User: What is the target, and where does the binder sit on it?

Expert: The target is SwrAA, a swarming motility protein from Bacillus, possibly just one domain of it. The site is a largely helical surface with adjoining loops, where nonpolar patches lie among polar and basic side chains. The binder is a helical miniprotein of 70 residues. All structures and changes in binding discussed here come from computation, not measurement.

User: Here is the target sequence: MSKRASALRKERFEDLFHQFKAVDQESNLSNTKIFIGIQQFCLYIANYTSIKEISSIDEQTVEEFFSYLIKEQKRLGVNLTDIKRTILAIQDFTNISSMNYLFDFSLNNTSLWTNLQSSSRF

And here is the starting binder: MSREEKLELAKRAYKKARRRYRRAKRRGRATMREEVLAKYYFQAYKFYDDGDEDIGDFIMDFVEDYIKNN

Backbone model:
């Protein structure tokens, strides 16, 4: 990747994260786990999307980010609790409808639950 | 720097941040900075280990900026 493309990616991250800080009325970003989670989301957005504003984040974006977290758990060092906390925090910062269906741990989702538990480490 | 050298640098930085995080937590001190550093150095290390040098480099640059601003 060229130095100019890398600098633009970094600027997109910084601009988006600043927007999250600007709307943080309840000081949620003072919680280290939420801070890291939102940073992870902004890094994902900067690397894999063309989204520039919080208002452009929709349900599909969050579903794709959830899939990314699941796929990359080992390299990201995130567990199920980290993933759930991060998705819920994104909902708190945006106007997206509840994404709780992503966390269905019924018997029909046993493989997802087992996979998430086995790949979590820090 | 070679990818191998970058990998070792990120790995050592992760272990150092992890030790400092654990020590601070035991002593009841602020842990946010060391937790952030440990998280991202771990990720950079893993991306370099898998041969994904572009993402590893991006994360290391992000960490450098984080240190400067915190």
């Amino acid at each position: 990747m060229s130095k100019r493309a890398s600098a633009l990616r970094k600027e997109r991250f910084e601009d988006l994260f600043h927007q999250f800080k600007a709307v943080d009325q309840e000081s949620n970003l003072s919680n280290t786990k939420i801070f890291i989670g939102i940073q992870q989301f902004c890094l994902y957005i900067a690397n894999y999307t063309s989204i520039k504003e919080i208002s452009s984040i929709d349900e599909q974006t969050v579903e794709e980010f959830f899939s990314y977290l699941i796929k990359e758990q080992k390299r990201l060092g995130v567990n199920l609790t980290d993933i759930k906390r991060t998705i819920l925090a994104i909902q708190d910062f945006t106007n997206i409808s509840s994404m709780n269906y992503l966390f269905d741990f019924s018997l029909n989702n046993t493989s997802l639950w087992t996979n998430l538990q086995s790949s979590s480490r820090f | 720097m070679s990818r191998e050298e970058k990998l070792e640098l990120a790995k050592r930085a992760y272990k150092k941040a992890r030790r400092r995080y654990r020590r601070a937590k035991r002593r009841g001190r602020a842990t946010m900075r060391e937790e952030v550093l440990a998280k991202y150095y771990f990720q950079a290390y893993k991306f370099y280990d898998d041969g994904d040098e572009d993402i590893g480099d991006f994360i290391m640059d992000f960490v450098e900026d984080y240190i400067k601003n915190n």

How do they meet?

Expert: The binder's second helix runs across the target's T32, F35, I36 and Q40 and reaches R75, L76 and G77. Its third helix covers the target's R9, K10, F13 and L43, and its first helix touches the target's F122.

User: What happens with the binder replacement F47Y?

Expert: It gives a large predicted loss. F47, in the second helix, rests against the target's R75 and L76. With tyrosine, the binder cannot be placed reliably, so there are no new contacts to compare. The added hydroxyl may lack room or a hydrogen-bonding partner. The starting design remains the current lead.

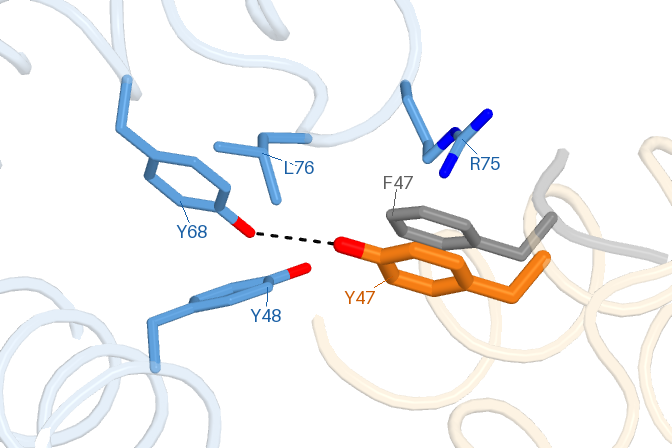
F47Y beside the target's Y48, Y68, R75 and L76, with the old side chain gray, the new one orange and target residues blue. In every panel, a dashed line is a polar contact in that particular model; the text counts only contacts that most of the models share.

User: How about M32R together with K68A?

Expert: This variant is a better predicted binder and becomes the current lead. In the second helix, M32 lies against the target's T32 and F35. Arginine keeps that packing and adds hydrogen bonds to T32 and to the backbone of L29 and S30. Position 68, in the third helix, has no lasting target contact either way. Meanwhile, the binder's D61 trades a salt bridge with the target's K10 for a hydrogen bond to S6. The arginine's bonds are a plausible source of the gain, but this pair cannot separate the two replacements.

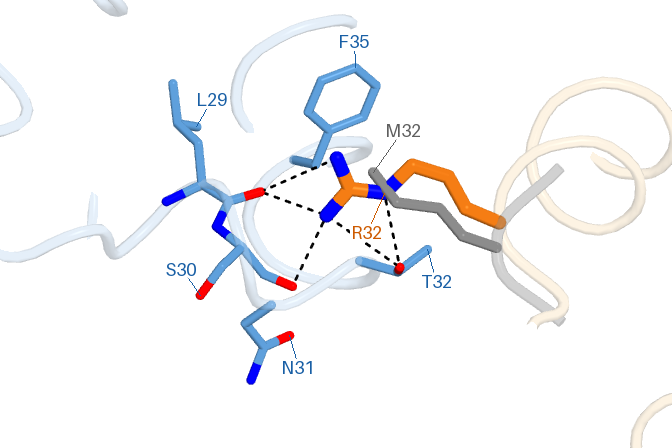
M32R with the target's L29, S30, N31, T32 and F35.

User: And K46R with F58M?

Expert: The pair is computed to be strongly unfavorable, so the current lead stands. Position 46, in the second helix, leans on the target's R75 as either lysine or arginine. F58, in the third, contacts the target's R9, L43 and N47; methionine keeps R9 and L43 but exchanges N47 for K10. The binder's Q43 also loses its hydrogen bond to the target's Q40. A flexible chain may fill this space less well than a flat ring, though K46R could contribute too.

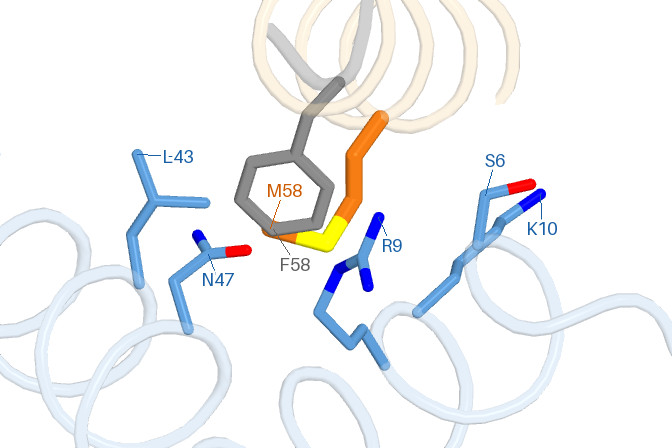
F58M with the target's S6, R9, K10, L43 and N47.

User: What do K39Y and Q43E do together?

Expert: They are expected to hurt badly, and neither is kept. Both sit in the second helix. K39 lies along the target's I36 and donates a hydrogen bond to the backbone of G77. Tyrosine gives up that bond, instead bonding to Q40 and touching I36 and R121. Glutamate at 43 still touches the target's L76 but loses glutamine's hydrogen bonds to Q40 and the L76 backbone. A carboxylate cannot donate to a backbone carbonyl, and the loss may reflect the missing backbone bonds at either position.

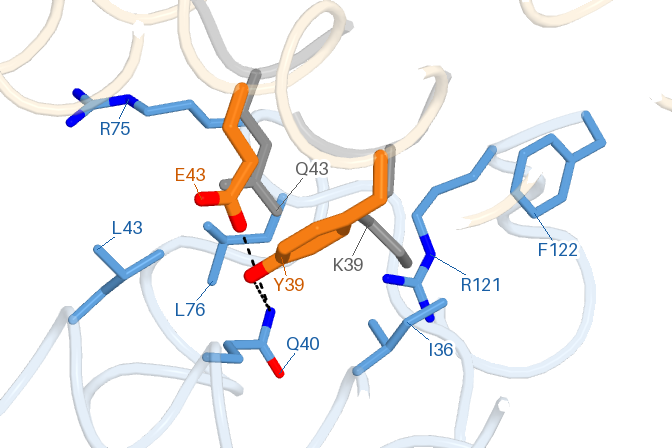
K39Y and Q43E with the target's I36, Q40, L76 and R121 among the surrounding residues.

User: What about R32A?

Expert: R32A is a far poorer predicted binder and is set aside. Alanine is too short for arginine's packing against the target's T32 and F35 and cannot reproduce its hydrogen bonds around L29 and S30. No dependable bound arrangement emerges. Since this is the only replacement, it suggests that R32 anchors its end of the helix.

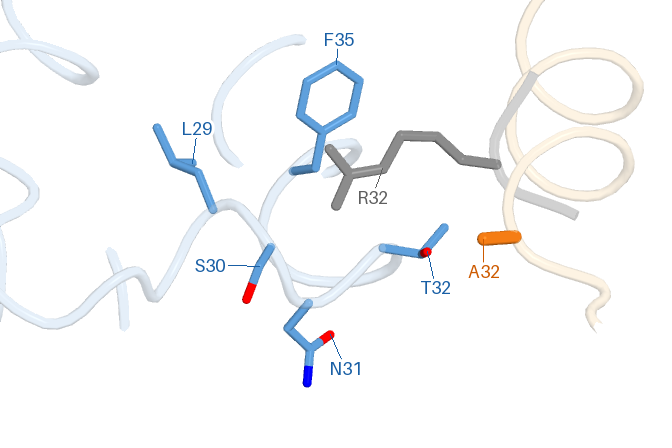
R32A with the target's L29, S30, N31, T32 and F35.

User: How does Y66V fare?

Expert: It is predicted to be deleterious, and the current lead keeps tyrosine. Y66, late in the third helix, meets the target's F35, whereas valine touches F13 instead. The binder's Y40 and D61 also lose hydrogen bonds to the target. Valine probably lacks the reach for F35, and its branched shape is less suited to a helix.

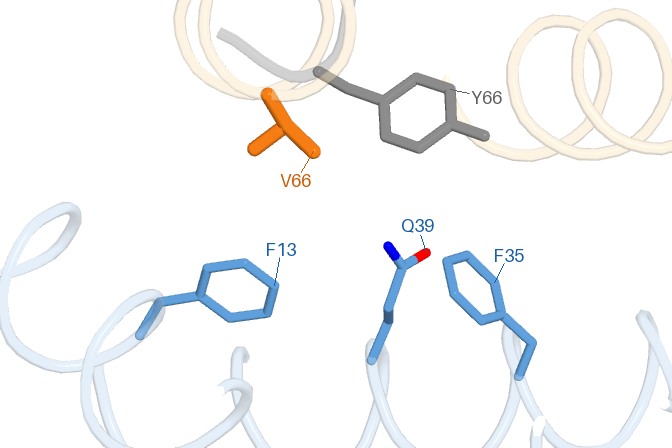
Y66V with the target's F13, F35 and Q39.

User: What comes of A38E with Q43I?

Expert: A large predicted loss, which leaves the current lead in place. A38, in the second helix, faces the target's F122, while Q43 hydrogen bonds to the target's Q40 and L76 backbone. The variant has no trustworthy position on the target. Isoleucine cannot make those bonds, and glutamate puts a charge near an aromatic ring, so either could be responsible.

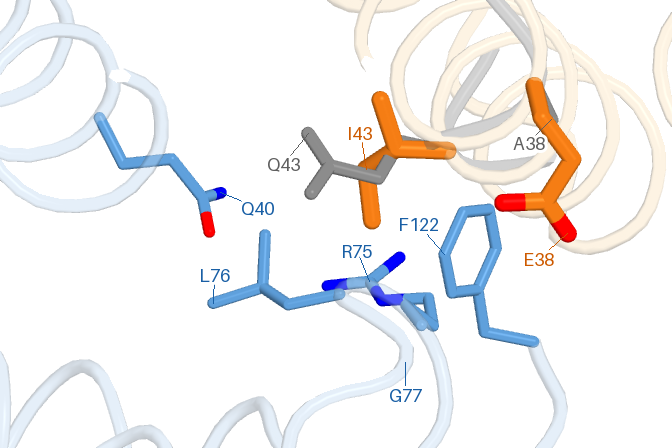
Q43I and A38E, laid onto the earlier design's pose, with the target's Q40, R75, L76, G77 and F122.

User: And R32K with F42W?

Expert: This variant is a poorer predicted binder and is not carried forward. Lysine preserves the charge and the packing against the target's T32 and F35, but none of arginine's hydrogen bonds. In the same helix, tryptophan exchanges F42's packing against the target's L76 and G77 for a hydrogen bond to the K74 backbone. The binder's F47 loses touch with L76 as well. Both positions give something up, so the cost cannot be assigned to one.

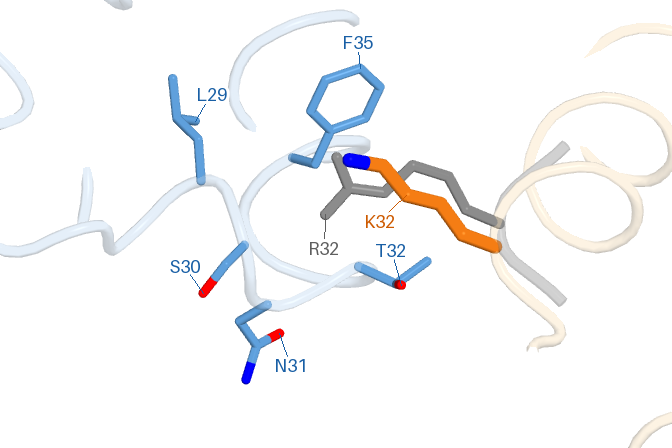
R32K with the target's L29, S30, N31, T32 and F35.

User: What does D52E do?

Expert: It is predicted to be neutral, and the current lead retains D52. This residue sits in the loop between the second and third helices and only grazes the target's R75, as does glutamate. The binder's Y40 and D61 lose hydrogen bonds with no apparent cost, which cautions against reading much into those same losses with Y66V.

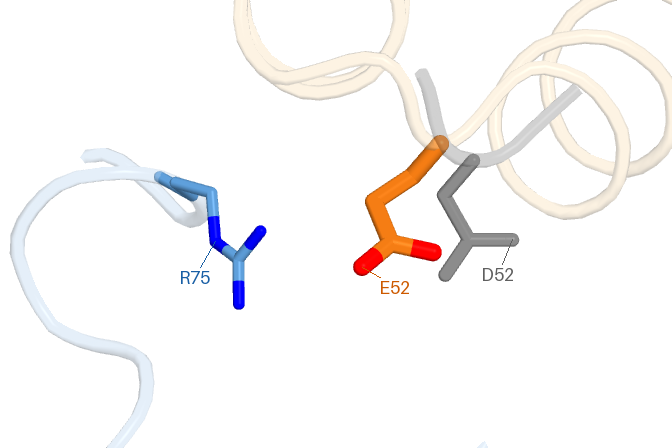
D52E with the target's R75.

User: How about K39D?

Expert: K39D is computed to be highly unfavorable and is dropped. Aspartate still touches the target's I36, and it gains a hydrogen bond to Q40 and a salt bridge with R121. However, the bond to the G77 backbone disappears, as does the bond between the binder's Q43 and the target's Q40. Tyrosine here also lost G77, which suggests that this position needs a long donor able to reach that backbone.

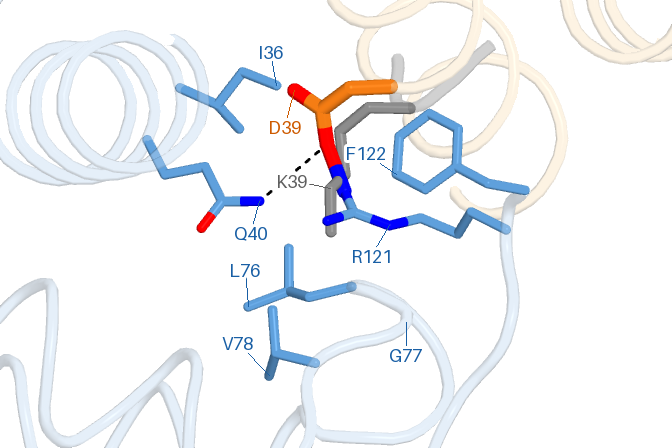
K39D with the target's I36, Q40, G77 and R121 among the surrounding residues.

User: What about D50A?

Expert: It brings a predicted gain, and this variant becomes the current lead. D50, at the end of the second helix, touches the target's R75 and forms a salt bridge with it. Alanine keeps the touch and loses the bridge, so the contacts do not explain the result. Possibly the bridge scarcely repays the cost of stripping water from the charges, while alanine better supports the helix.

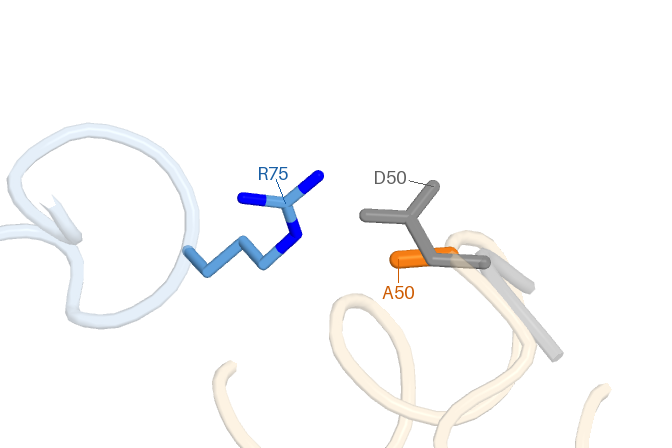
D50A with the target's R75.

User: What happens with R32K and A50E together?

Expert: They are predicted to be strongly deleterious, so R32 and A50 stay. Lysine again lies against the target's T32 and F35 without the hydrogen bonds to L29, S30 and T32. Glutamate touches the target's R75 but forms no salt bridge. Missing bonds at 32 and an unpaired charge at 50 could each matter.

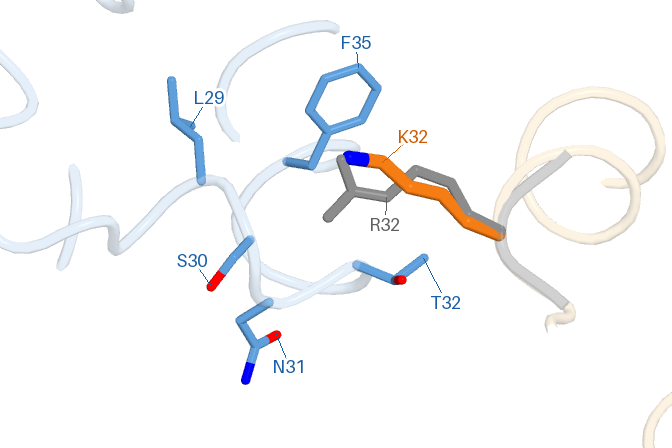
R32K with the target's L29, S30, N31, T32 and F35.

User: And R32Q?

Expert: It is expected to hurt a great deal, and the current lead is unchanged. Glutamine retains the packing against the target's T32 and F35 and the hydrogen bond to T32, but misses the backbone of L29 and S30. New contacts from the binder's Y14, Y21 and A38 to the target's F122 do not compensate. Taken with alanine and lysine, this points to arginine's long reach and broad, charged hydrogen-bonding tip as the useful combination.

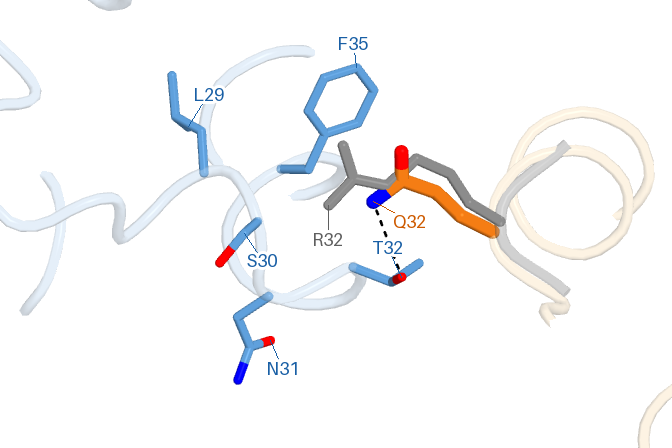
R32Q with the target's L29, S30, N31, T32 and F35.

User: How does K46P turn out?

Expert: This variant is a much poorer predicted binder and is discarded. K46 rests against the target's R75 from within the second helix. With proline, the binder's placement becomes uncertain. Proline lacks the backbone NH that a helix needs, so it probably distorts the segment carrying F42, Q43 and F47.

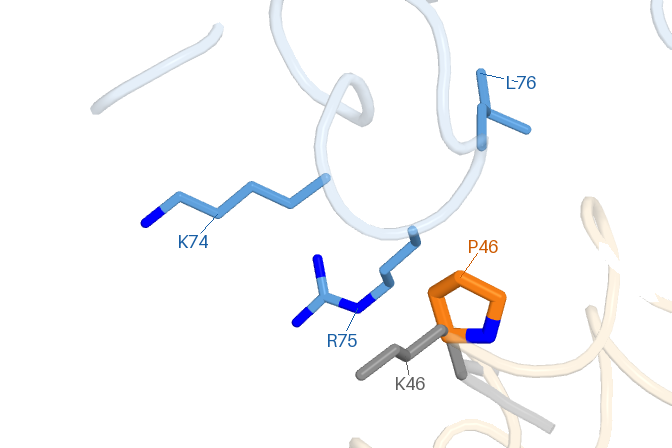
K46P, laid onto the earlier design's pose, with the target's K74, R75 and L76.

User: What does I55L do?

Expert: It is predicted to be beneficial, making this variant the current lead. I55, early in the third helix, only brushes the target's R9, N47 and Y48, and leucine is similarly light on N47, Y48 and Y68. The clearer changes are elsewhere: the binder's A38 and K39 contact the target's F122, and K39 adds a hydrogen bond to the L76 backbone. Leucine may let the helices settle more favorably, an indirect effect that remains an inference.

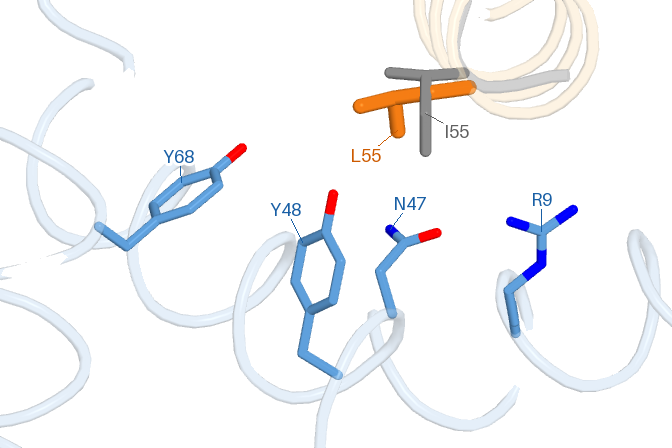
I55L with the target's R9, N47, Y48 and Y68.

User: And R22T?

Expert: The predicted effect is neutral, and the current lead keeps R22. This first-helix residue makes only glancing contact with the target's R121 and F122, and threonine makes no persistent contact. The position seems too peripheral to matter much.

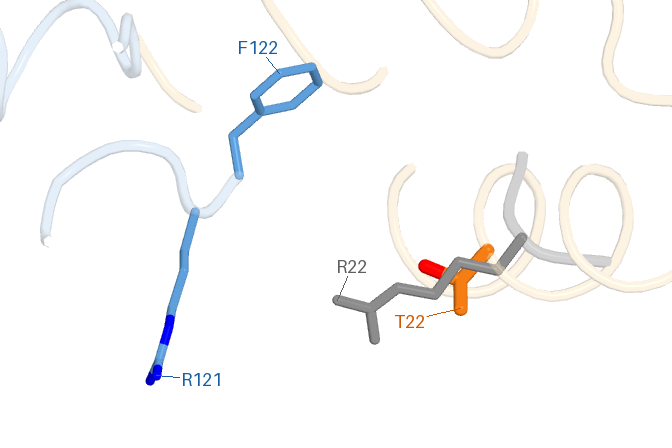
R22T with the target's R121 and F122.

User: Which design is best overall?

Expert: The one carrying M32R, D50A, I55L and K68A. It is a far better predicted binder than the starting design, with a confidently modelled interface.

Its sequence is: MSREEKLELAKRAYKKARRRYRRAKRRGRATRREEVLAKYYFQAYKFYDAGDEDLGDFIMDFVEDYIANN

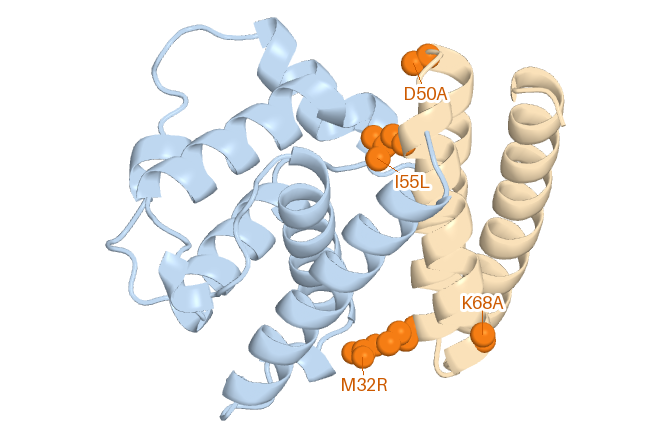
The whole final complex, with the target pale blue, the binder pale orange and side chains that differ from the start as orange spheres.

User: So what does this target want from a binder?

Expert: The predictions favor an intact second helix that offers hydrogen-bond donors to the target's backbone: arginine at 32 for L29 and S30, lysine at 39 for L76 and G77, and probably glutamine at 43 for L76 and the Q40 side chain. They also favor aromatic packing, with the binder's F47 against the target's R75 and L76, and its Y66 against F35. The binder's F42 and F58 look worth keeping, though each is replaced only as part of a pair. Alanine is preferred to aspartate at 50 and leucine to isoleucine at 55, while 22 and 52 tolerate the replacements tried.

The predictions argue against shorter side chains at 32, an acid at 39, a hydroxyl on the ring at 47, valine at 66 and proline within the second helix. Salt bridges alone are a poor guide here, since the modelled interface appears to depend more on reaching the target's backbone and fitting its nonpolar patches.